Engineer: The target is a PilZ domain-containing protein from Marinobacterium, possibly one domain of it: MHDDRRLHPRVDTDLDAQVLVGQDNLPVRMVNLSVGGLMIEGSGQLAGLSASPATGTIEIGVRFDLEHQPVNGTCRVVYKRRLSADKAALGLKIIDMDEALRAAIDRYVRKNLTY
The starting binder, a 68-residue minibinder, is: MEEEIKEVQDFLMDFPDDKYLNRFVEAAAKFFGQPYERLELIEKALENSEYLSFALKFFRELRKKVLQ

Computed backbone of the complex, before any changes:
């Protein structure tokens, strides 16, 4: 396995999470998860996030528990979409996370993909 | 339209490598005749039927080449 074209399996979820935007922790709902990223739904203000002029990207922190295992990391926004005045959907790619925590995600995903 | 939006969202997350998103941006620029910033283009693809149709065609073709 040498190619970054590999897809990570994803599972549907309904898990509480928090995103760190600047100094603010915002509650969100995680609607799916993989070792490479997650999709979330939260406050409509998330649709208004702007890319940093320095990087051209939107990077936010994420925190959640997987079966009592705390997980945290840094994500880049792949897409953002306003669903309503009060609700936004974001696709997040994990760009920095401890290897042990990525392994915890992988174990969770594999466990929940079983036939 | 909502099912197609979901499909594009899934494609965007299925191709995490920047090279595929860069190819999407370049293809869109050629097809629509103007440059795009990546996040702006992706937002348009999730809001606008013409951009959505273009994105679906692009990512369905890409998936055939890469992920089957």
């Amino acid at each position: 396995m040498h190619d970054d074209r590999r897809l990570h399996p994803r599972v549907d979820t309904d898990l509480d999470a928090q995103v760190l935007v600047g100094q603010d922790n915002l509650p969100v709902r995680m609607v799916n998860l993989s070792v490479g990223g997650l999709m979330i739904e939260g406050s409509g203000q998330l649709a208004g996030l702007s890319a940093s002029p320095a990087t051209g990207t939107i990077e936010i922190g994420v925190r959640f528990d997987l079966e009592h295992q705390p997980v945290n990391g840094t994500c880049r926004v792949v897409y953002k979409r306003r669903l309503s005045a009060d609700k936004a959907a974001l696709g997040l790619k994990i760009i920095d996370m401890d290897e042990a925590l990525r392994a915890a995600i992988d174990r969770y995903v594999r466990k929940n993909l079983t036939y | 339209m909502e099912e197609e939006i979901k499909e594009v969202q899934d494609f965007l997350m299925d191709f995490p490598d920047d090279k595929y998103l860069n190819r999407f941006v370049e293809a869109a620029a050629k097809f629509f005749g103007q440059p795009y910033e990546r996040l702006e283009l992706i937002e348009k693809a999730l809001e606008n039927s013409e951009y959505l149709s273009f994105a679906l065609k692009f990512f369905r073709e890409l998936r055939k080449k890469v992920l089957q």
How does it sit?

Analyst: The structures and the binding outcomes discussed here all come from a structure prediction model; none is measured. In the starting pose, four short helices make up the binder, and helix 1 carries most of the interface. Its Met13 lies against target residues Arg10, Gly37, Met39, Val78, Tyr79, Gly91 and Leu92. Around it, binder Gln9 and Leu12 touch target Tyr79, Asp14 pairs with target Arg10, and Glu2 pairs with target Arg81. In the loop after helix 1, Pro16 meets target Lys93. Asp18 and Lys19, in helix 2, form salt bridges with target Arg76 and Asp4. Helix 3 brings Leu39 to target Ile58, Ile42 to Tyr79, Glu43 to Lys80, and Leu46 to Tyr79 and Arg81. Helix 4 adds light contacts near the target's N-terminus.

Engineer: The first step is M13L, in the middle of helix 1. One flexible hydrophobic side chain replaces another, with a branched shape. What happens?

Analyst: Predicted binding is sharply reduced, so the incumbent stays. The pose shifts, and Leu13 keeps only target Arg10, Gly91 and Leu92 out of methionine's seven neighbors. Binder Glu2 also loses its salt bridge with target Arg81, and Pro16 its contact with Lys93. Leucine's branched shape probably fills this site less well than slender methionine.

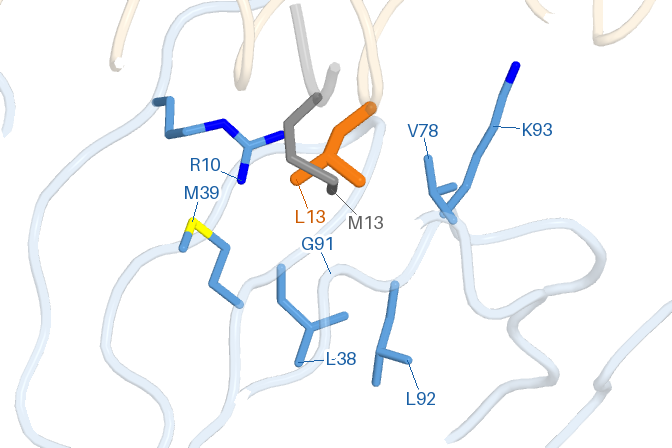
Close-up of M13L, with the old side chain gray, the new one orange, and target residues Arg10, Leu38, Met39, Val78, Gly91, Leu92 and Lys93 blue. Only one of the repeated predictions is pictured each time, with dashes for its possible hydrogen bonds; the text follows the consensus of the predictions, so the two can differ.

Engineer: Next is L39V in helix 3, which shortens a hydrophobic side chain. Does the interface notice?

Analyst: It does: predicted binding is reduced, though less drastically than in the previous step, and the incumbent stays. Val39 still touches target Ile58 and adds Lys80. Elsewhere, binder Asp14 loses target Leu7 and Pro16 loses Lys93, while the backbone of Phe15 gains a hydrogen bond to Lys93. The smaller side chain may fill less space, but the local contacts alone don't explain the drop.

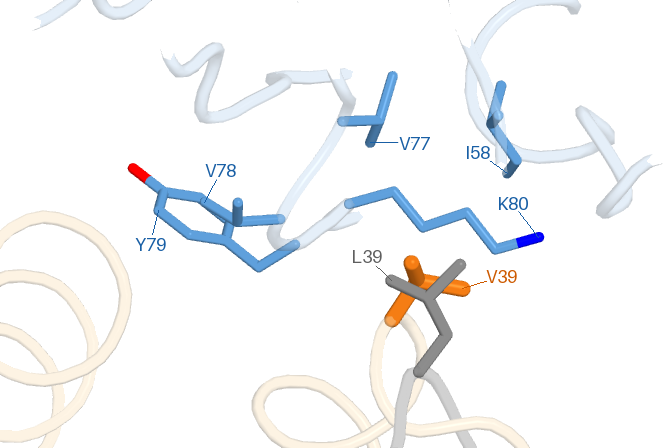
Close-up of L39V, with target residues Ile58, Val77, Val78, Tyr79 and Lys80 drawn.

Engineer: Back at position 13, M13F puts an aromatic ring where the methionine is. How does that fare?

Analyst: Predicted binding is sharply reduced, and the incumbent stays. The model finds no dependable placement for this variant, so Phe13's contacts can't be read. The methionine it replaces touches seven target residues, including Gly37 and Gly91. A rigid, bulky ring is probably hard to fit there; like leucine, it lacks methionine's slim flexibility.

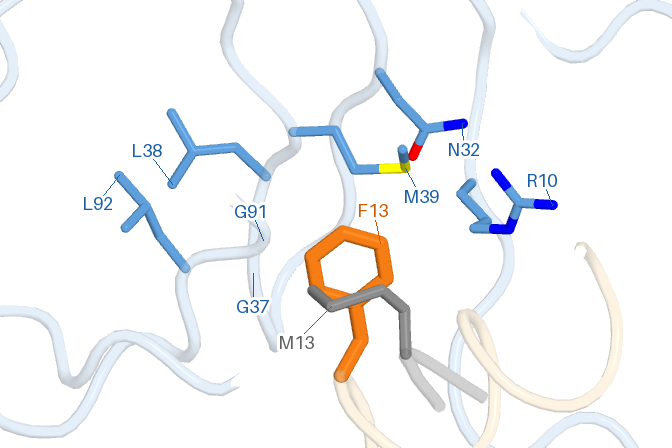
Close-up of M13F, with target residues Arg10, Asn32, Gly37, Leu38, Met39, Gly91 and Leu92 drawn.

Engineer: The next mutation is P16S, in the loop between helices 1 and 2. A small polar residue replaces a rigid ring. What does the model say?

Analyst: Predicted binding is improved, and P16S becomes part of the incumbent. Pro16 touches target Lys93 and hydrogen-bonds to it through its backbone; Ser16 gives up that bond but touches both Val78 and Lys93. In helix 3, Glu40 gains a salt bridge with target Lys80, Ile42 reaches Arg81, and Glu43 bonds to the backbone of Arg82. Ile5 loses Arg81, and Glu43 loses Lys80. Serine's small size may let the loop settle more easily.

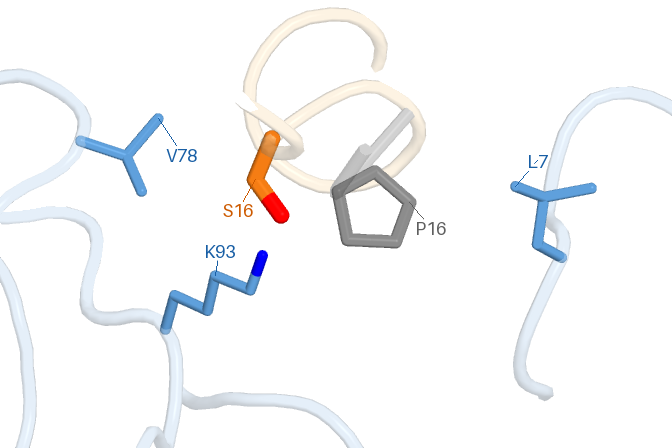
Close-up of P16S, with target residues Leu7, Val78 and Lys93 drawn.

Engineer: With Ser16 in place, Q9Y in helix 1 swaps an amide for a large aromatic that still carries a hydroxyl. Does it hold?

Analyst: No, predicted binding is sharply reduced and the incumbent stays. In the incumbent, Gln9 rests against target Tyr79 and hydrogen-bonds to Arg81. With Tyr9 the model settles on no reliable arrangement, so no replacement contacts can be named. The likeliest problem is the ring's bulk.

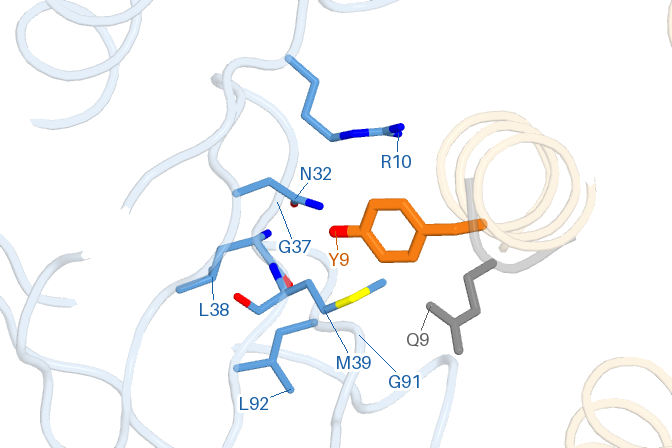
Close-up of Q9Y, with target residues Arg10, Asn32, Gly37, Leu38, Met39, Gly91 and Leu92 drawn.

Engineer: In helix 3, L46T trades a hydrophobic side chain for a smaller, partly polar one. What changes?

Analyst: Predicted binding is unchanged, and the incumbent is kept. Leu46 rests against target Arg81, whereas Thr46 only grazes it. Other contacts trade places: binder Ile5 gains Arg81 and Asp17 gains a salt bridge with Lys93, while Gln9 loses its bond to Arg81, Leu39 loses Val77 and Glu40 loses Lys80. Those gains may offset the losses.

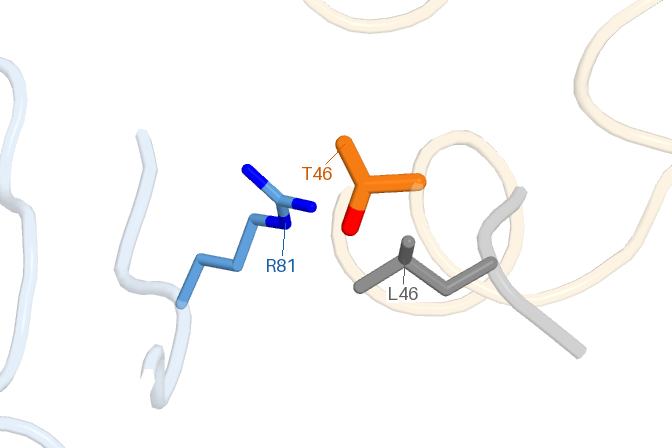
Close-up of L46T, with the old binder laid onto the new pose and target residue Arg81 drawn.

Engineer: S16E returns to the loop and puts a longer, negatively charged side chain near the target's Lys93. Does the opposite charge help?

Analyst: It doesn't; predicted binding is sharply reduced, and the incumbent stays. Ser16's contacts with target Val78 and Lys93 give way to a single hydrogen bond from the backbone of Glu16 to Lys93. No salt bridge appears, despite the favorable pairing of charges. The extra size is a plausible cause.

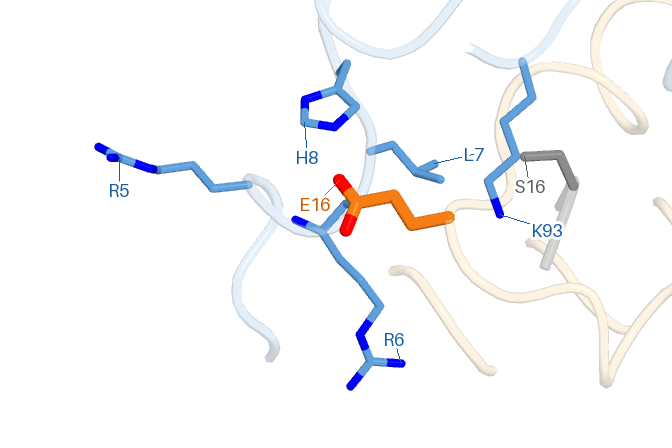
Close-up of S16E, with the old binder laid onto the new pose and target residues Arg5, Arg6, Leu7, His8 and Lys93 drawn.

Engineer: E43A in helix 3 cuts a charged side chain back to a methyl group. Where does that leave the design?

Analyst: Predicted binding is improved, and E43A joins P16S in the incumbent. Glu43's hydrogen bond to the backbone of target Arg82 disappears, and Ala43 has no lasting target contact. Binder Ile5 gains Arg81 and Leu46 gains Tyr79, but Leu39 loses Val77, Glu40 loses Lys80 and Ile42 loses Arg81. This exchange doesn't clearly explain the gain; perhaps a charged side chain is simply unnecessary here.

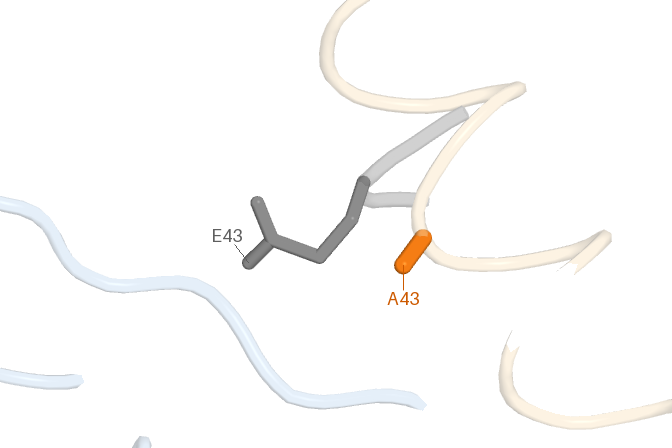
Close-up of E43A, with the old binder laid onto the new pose and no target residue near enough to be drawn.

Engineer: K65E reverses a charge in helix 4. Is the effect visible?

Analyst: Predicted binding is unchanged, and the incumbent stays. Neither Lys65 nor Glu65 has a steady contact with the target. Being away from the interface probably makes the charge at this position matter little.

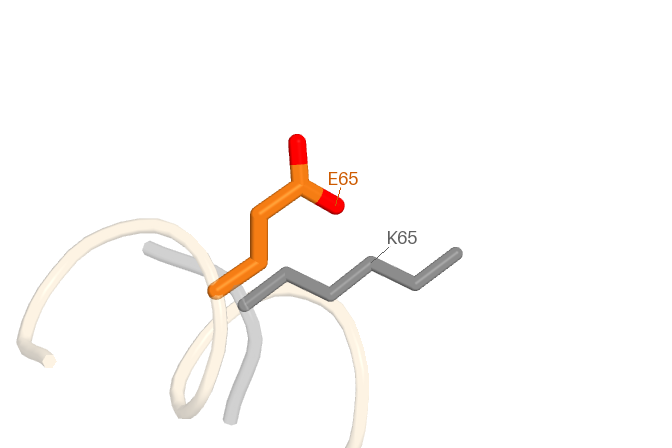
Close-up of K65E, with no target residue near enough to be drawn.

Engineer: Position 46 comes up again with L46F, this time exchanging leucine for a larger aromatic. What is the result?

Analyst: Predicted binding is sharply reduced, leaving the incumbent in place. Leu46 now touches target Tyr79 and Arg81, but no trustworthy pose emerges for Phe46. Since the smaller threonine is tolerated at this position, excess bulk is the more likely difficulty than lost contact.

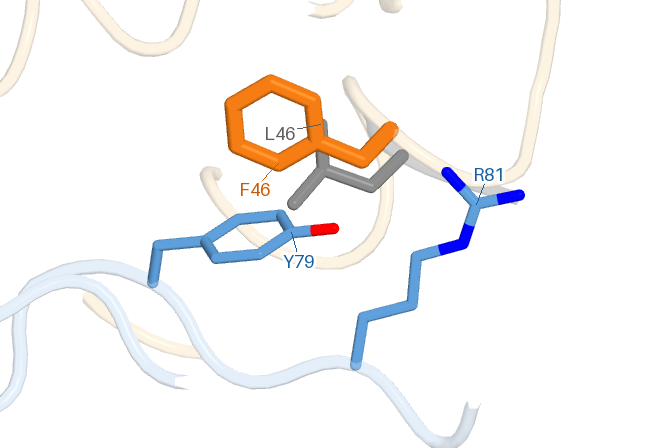
Close-up of L46F, with target residues Tyr79 and Arg81 drawn.

Engineer: D17E, in the loop, keeps the negative charge and lengthens the side chain. Is that conservative enough?

Analyst: Apparently not: predicted binding is sharply reduced, and the incumbent stays. Asp17 has only a marginal contact with target Lys93, and the model can't place the Glu17 variant with any confidence. With the charge preserved, the added length is the obvious suspect, though the slight original contact doesn't account for so large a drop.

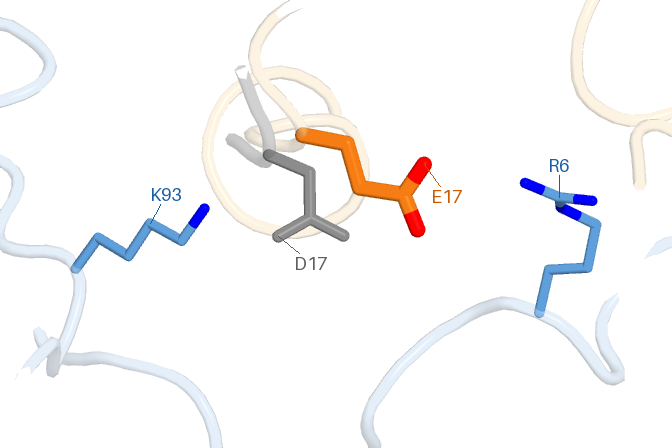
Close-up of D17E, with target residues Arg6 and Lys93 drawn.

Engineer: D14N, near the end of helix 1, removes a charge but keeps nearly the same shape. How much does the charge matter?

Analyst: Little, by this prediction: predicted binding is unchanged, and the incumbent stays. Asp14 forms a salt bridge with target Arg10 and touches Leu7. Asn14 keeps Leu7 and replaces the salt bridge with a hydrogen bond to Arg10, while binder Gln9 gains one to Tyr79. Similar size and polarity probably preserve the link to Arg10.

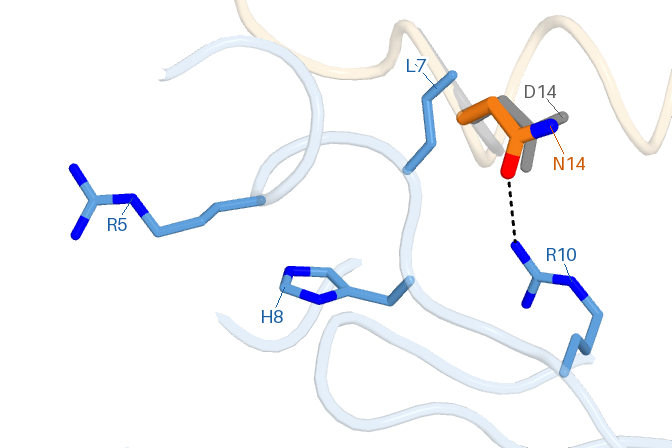
Close-up of D14N, with target residues Arg5, Leu7, His8 and Arg10 drawn.

Engineer: L12P places a proline inside helix 1. What follows?

Analyst: Predicted binding is sharply reduced, and the incumbent stays. Leu12 rests against target Tyr79, but the proline variant yields no pose worth reading. Proline commonly disrupts helices, so damage to the helix that carries most of the interface is a likely reason.

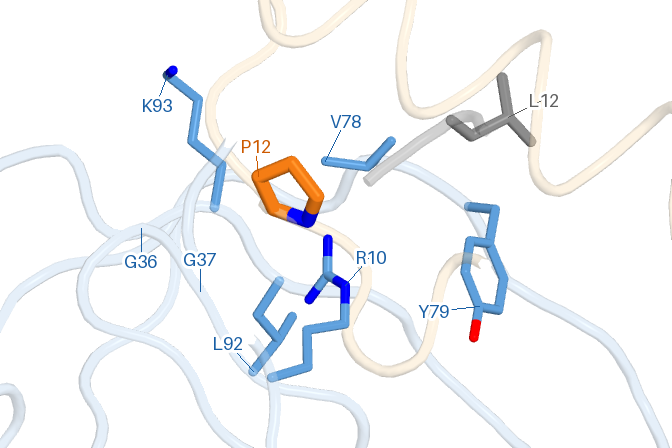
Close-up of L12P, with the variant laid onto the earlier design's pose and target residues Arg10, Gly36, Gly37, Val78, Tyr79, Leu92 and Lys93 drawn.

Engineer: At position 9, Q9M keeps a similar length but swaps the amide for a hydrophobic end. Does the site accept it?

Analyst: Predicted binding is sharply reduced, so the incumbent stays. Met9 keeps target Tyr79 and adds Val78, but the hydrogen bond to Arg81 is gone. Binder Ile5 and Leu46 also lose their contacts with Arg81. The extra hydrophobic contact apparently doesn't repay the lost polar one.

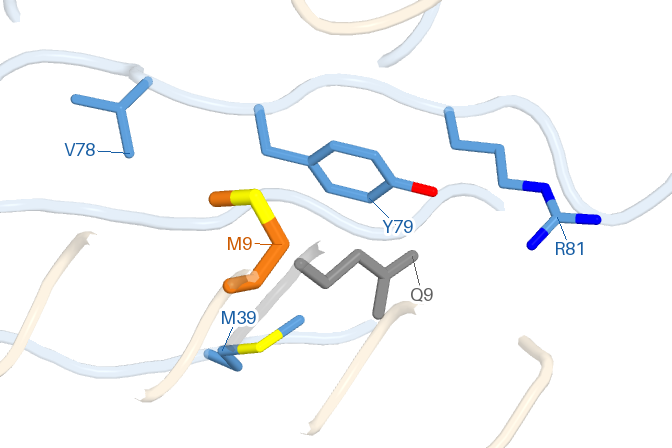
Close-up of Q9M, with target residues Met39, Val78, Tyr79 and Arg81 drawn.

Engineer: Q9I tries a shorter, branched hydrophobic at the same place. Any different?

Analyst: No; predicted binding is again sharply reduced, and the incumbent stays. The model offers no firm pose for Ile9. Isoleucine can't supply glutamine's side-chain hydrogen bond to target Arg81, which fits the result for methionine.

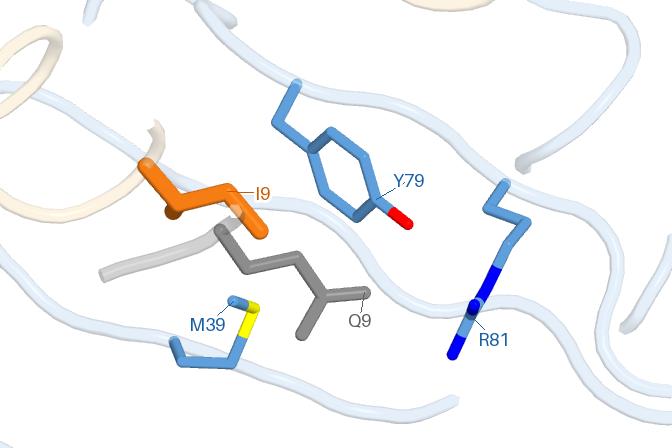
Close-up of Q9I, with target residues Met39, Tyr79 and Arg81 drawn.

Engineer: S16K puts a long, positively charged side chain in the loop. What does that do?

Analyst: Predicted binding is sharply reduced, and the incumbent stays. Ser16 touches target Val78 and Lys93; with Lys16, no pose is reliable. Repulsion from Lys93 may contribute, but glutamate fails here too, so size is the reason that fits both.

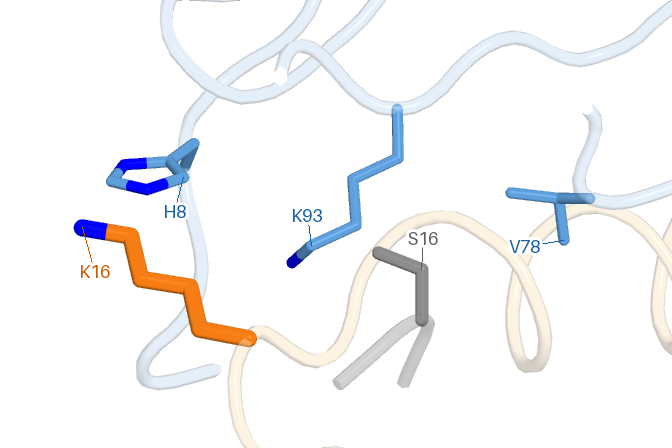
Close-up of S16K, with the variant laid onto the earlier design's pose and target residues His8, Val78 and Lys93 drawn.

Engineer: L67V trims a hydrophobic side chain near the end of helix 4. Is it felt?

Analyst: Predicted binding is unchanged, and the incumbent stays. Leu67 touches target Arg6, while Val67 has no steady contact. That contact seems to contribute little.

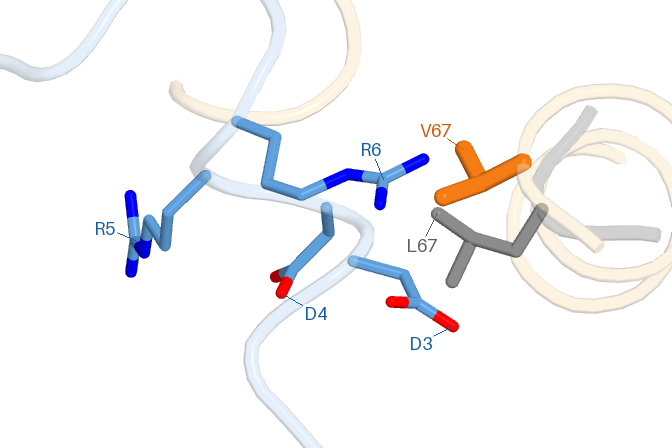
Close-up of L67V, with target residues Asp3, Asp4, Arg5 and Arg6 drawn.

Engineer: D14S keeps a polar group at position 14 on a shorter side chain. Is polarity enough?

Analyst: It isn't: predicted binding is sharply reduced, and the incumbent stays. Asp14's salt bridge with target Arg10 is lost, and Ser14 only brushes Arg6, Leu7 and Arg10. Serine is probably too short to hold Arg10 as aspartate and asparagine do.

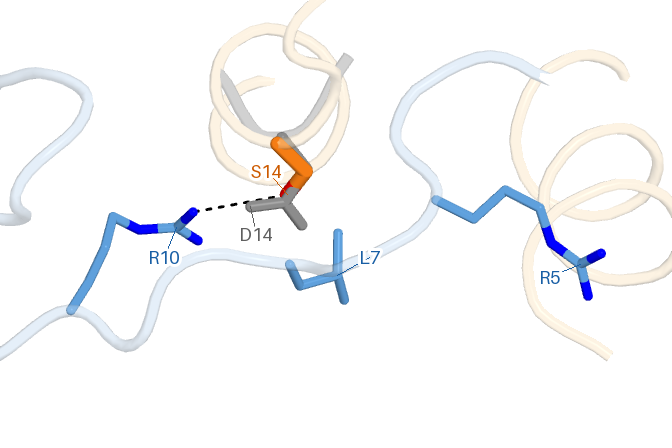
Close-up of D14S, with target residues Arg5, Leu7 and Arg10 drawn.

Engineer: E40F, in helix 3, replaces a charged side chain with a large aromatic. What does the model make of it?

Analyst: Predicted binding is sharply reduced, and the incumbent stays. Glu40 has no steady target contact in the incumbent, and the Phe40 variant has no reliable pose. The contacts therefore don't explain the loss; a large hydrophobic ring in place of a charge may unsettle the binder itself.

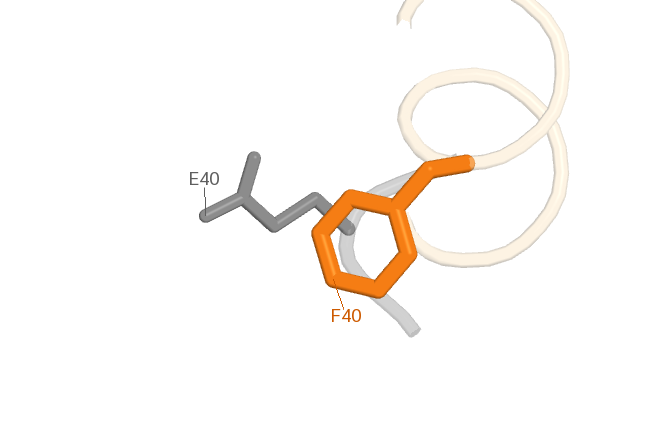
Close-up of E40F, with the variant laid onto the earlier design's pose and no target residue near enough to be drawn.

Engineer: Which design stands at the end?

Analyst: The incumbent with P16S and E43A, whose predicted binding is greatly improved over the start, with a confidently modelled interface: MEEEIKEVQDFLMDFSDDKYLNRFVEAAAKFFGQPYERLELIAKALENSEYLSFALKFFRELRKKVLQ

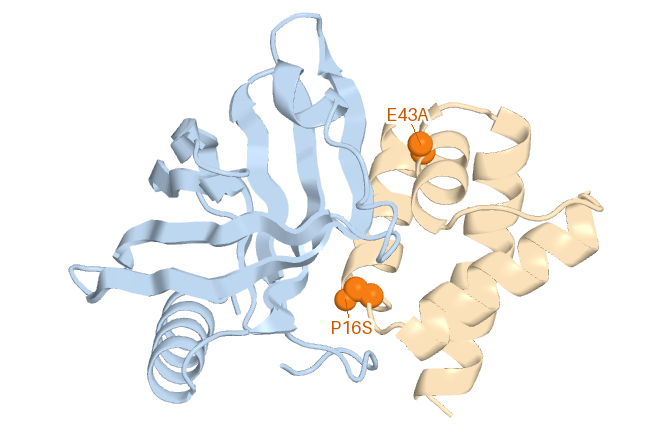
The whole final complex, with the target pale blue, the binder pale orange, and the side chains that differ from the start shown as orange spheres.

Engineer: What does this target want from a binder?

Analyst: The predictions favor a helix 1 that presents a precise mix of side chains. Position 13 wants methionine, slim and flexible, against target Gly37, Met39, Val78, Tyr79, Gly91 and Leu92; leucine and phenylalanine both fare badly. Position 9 favors glutamine, which combines contact with Tyr79 and a hydrogen bond to Arg81; tyrosine, methionine and isoleucine all fail. Position 14 needs a polar side chain long enough to hold Arg10, so aspartate or asparagine serves and serine doesn't. Leu12 touches Tyr79, and proline there is best avoided.

In the loop, position 16 favors small serine beside Val78 and Lys93, over proline and well over glutamate or lysine. Asp17 is better left alone, since even glutamate is too much. In helix 3, leucine beats valine at position 39, near Ile58. Position 46 accepts leucine or threonine but not phenylalanine, and alanine is preferred to glutamate at position 43, for reasons the contacts leave open. Phenylalanine is also unwelcome at position 40.

Glu2 with Arg81 and Asp18 with Arg76 are salt bridges worth keeping on general grounds, though no mutation tests them directly. Positions 65 and 67 tolerate the changes tried. The broadest caution is against bulk: every large aromatic introduced here is predicted to weaken binding sharply.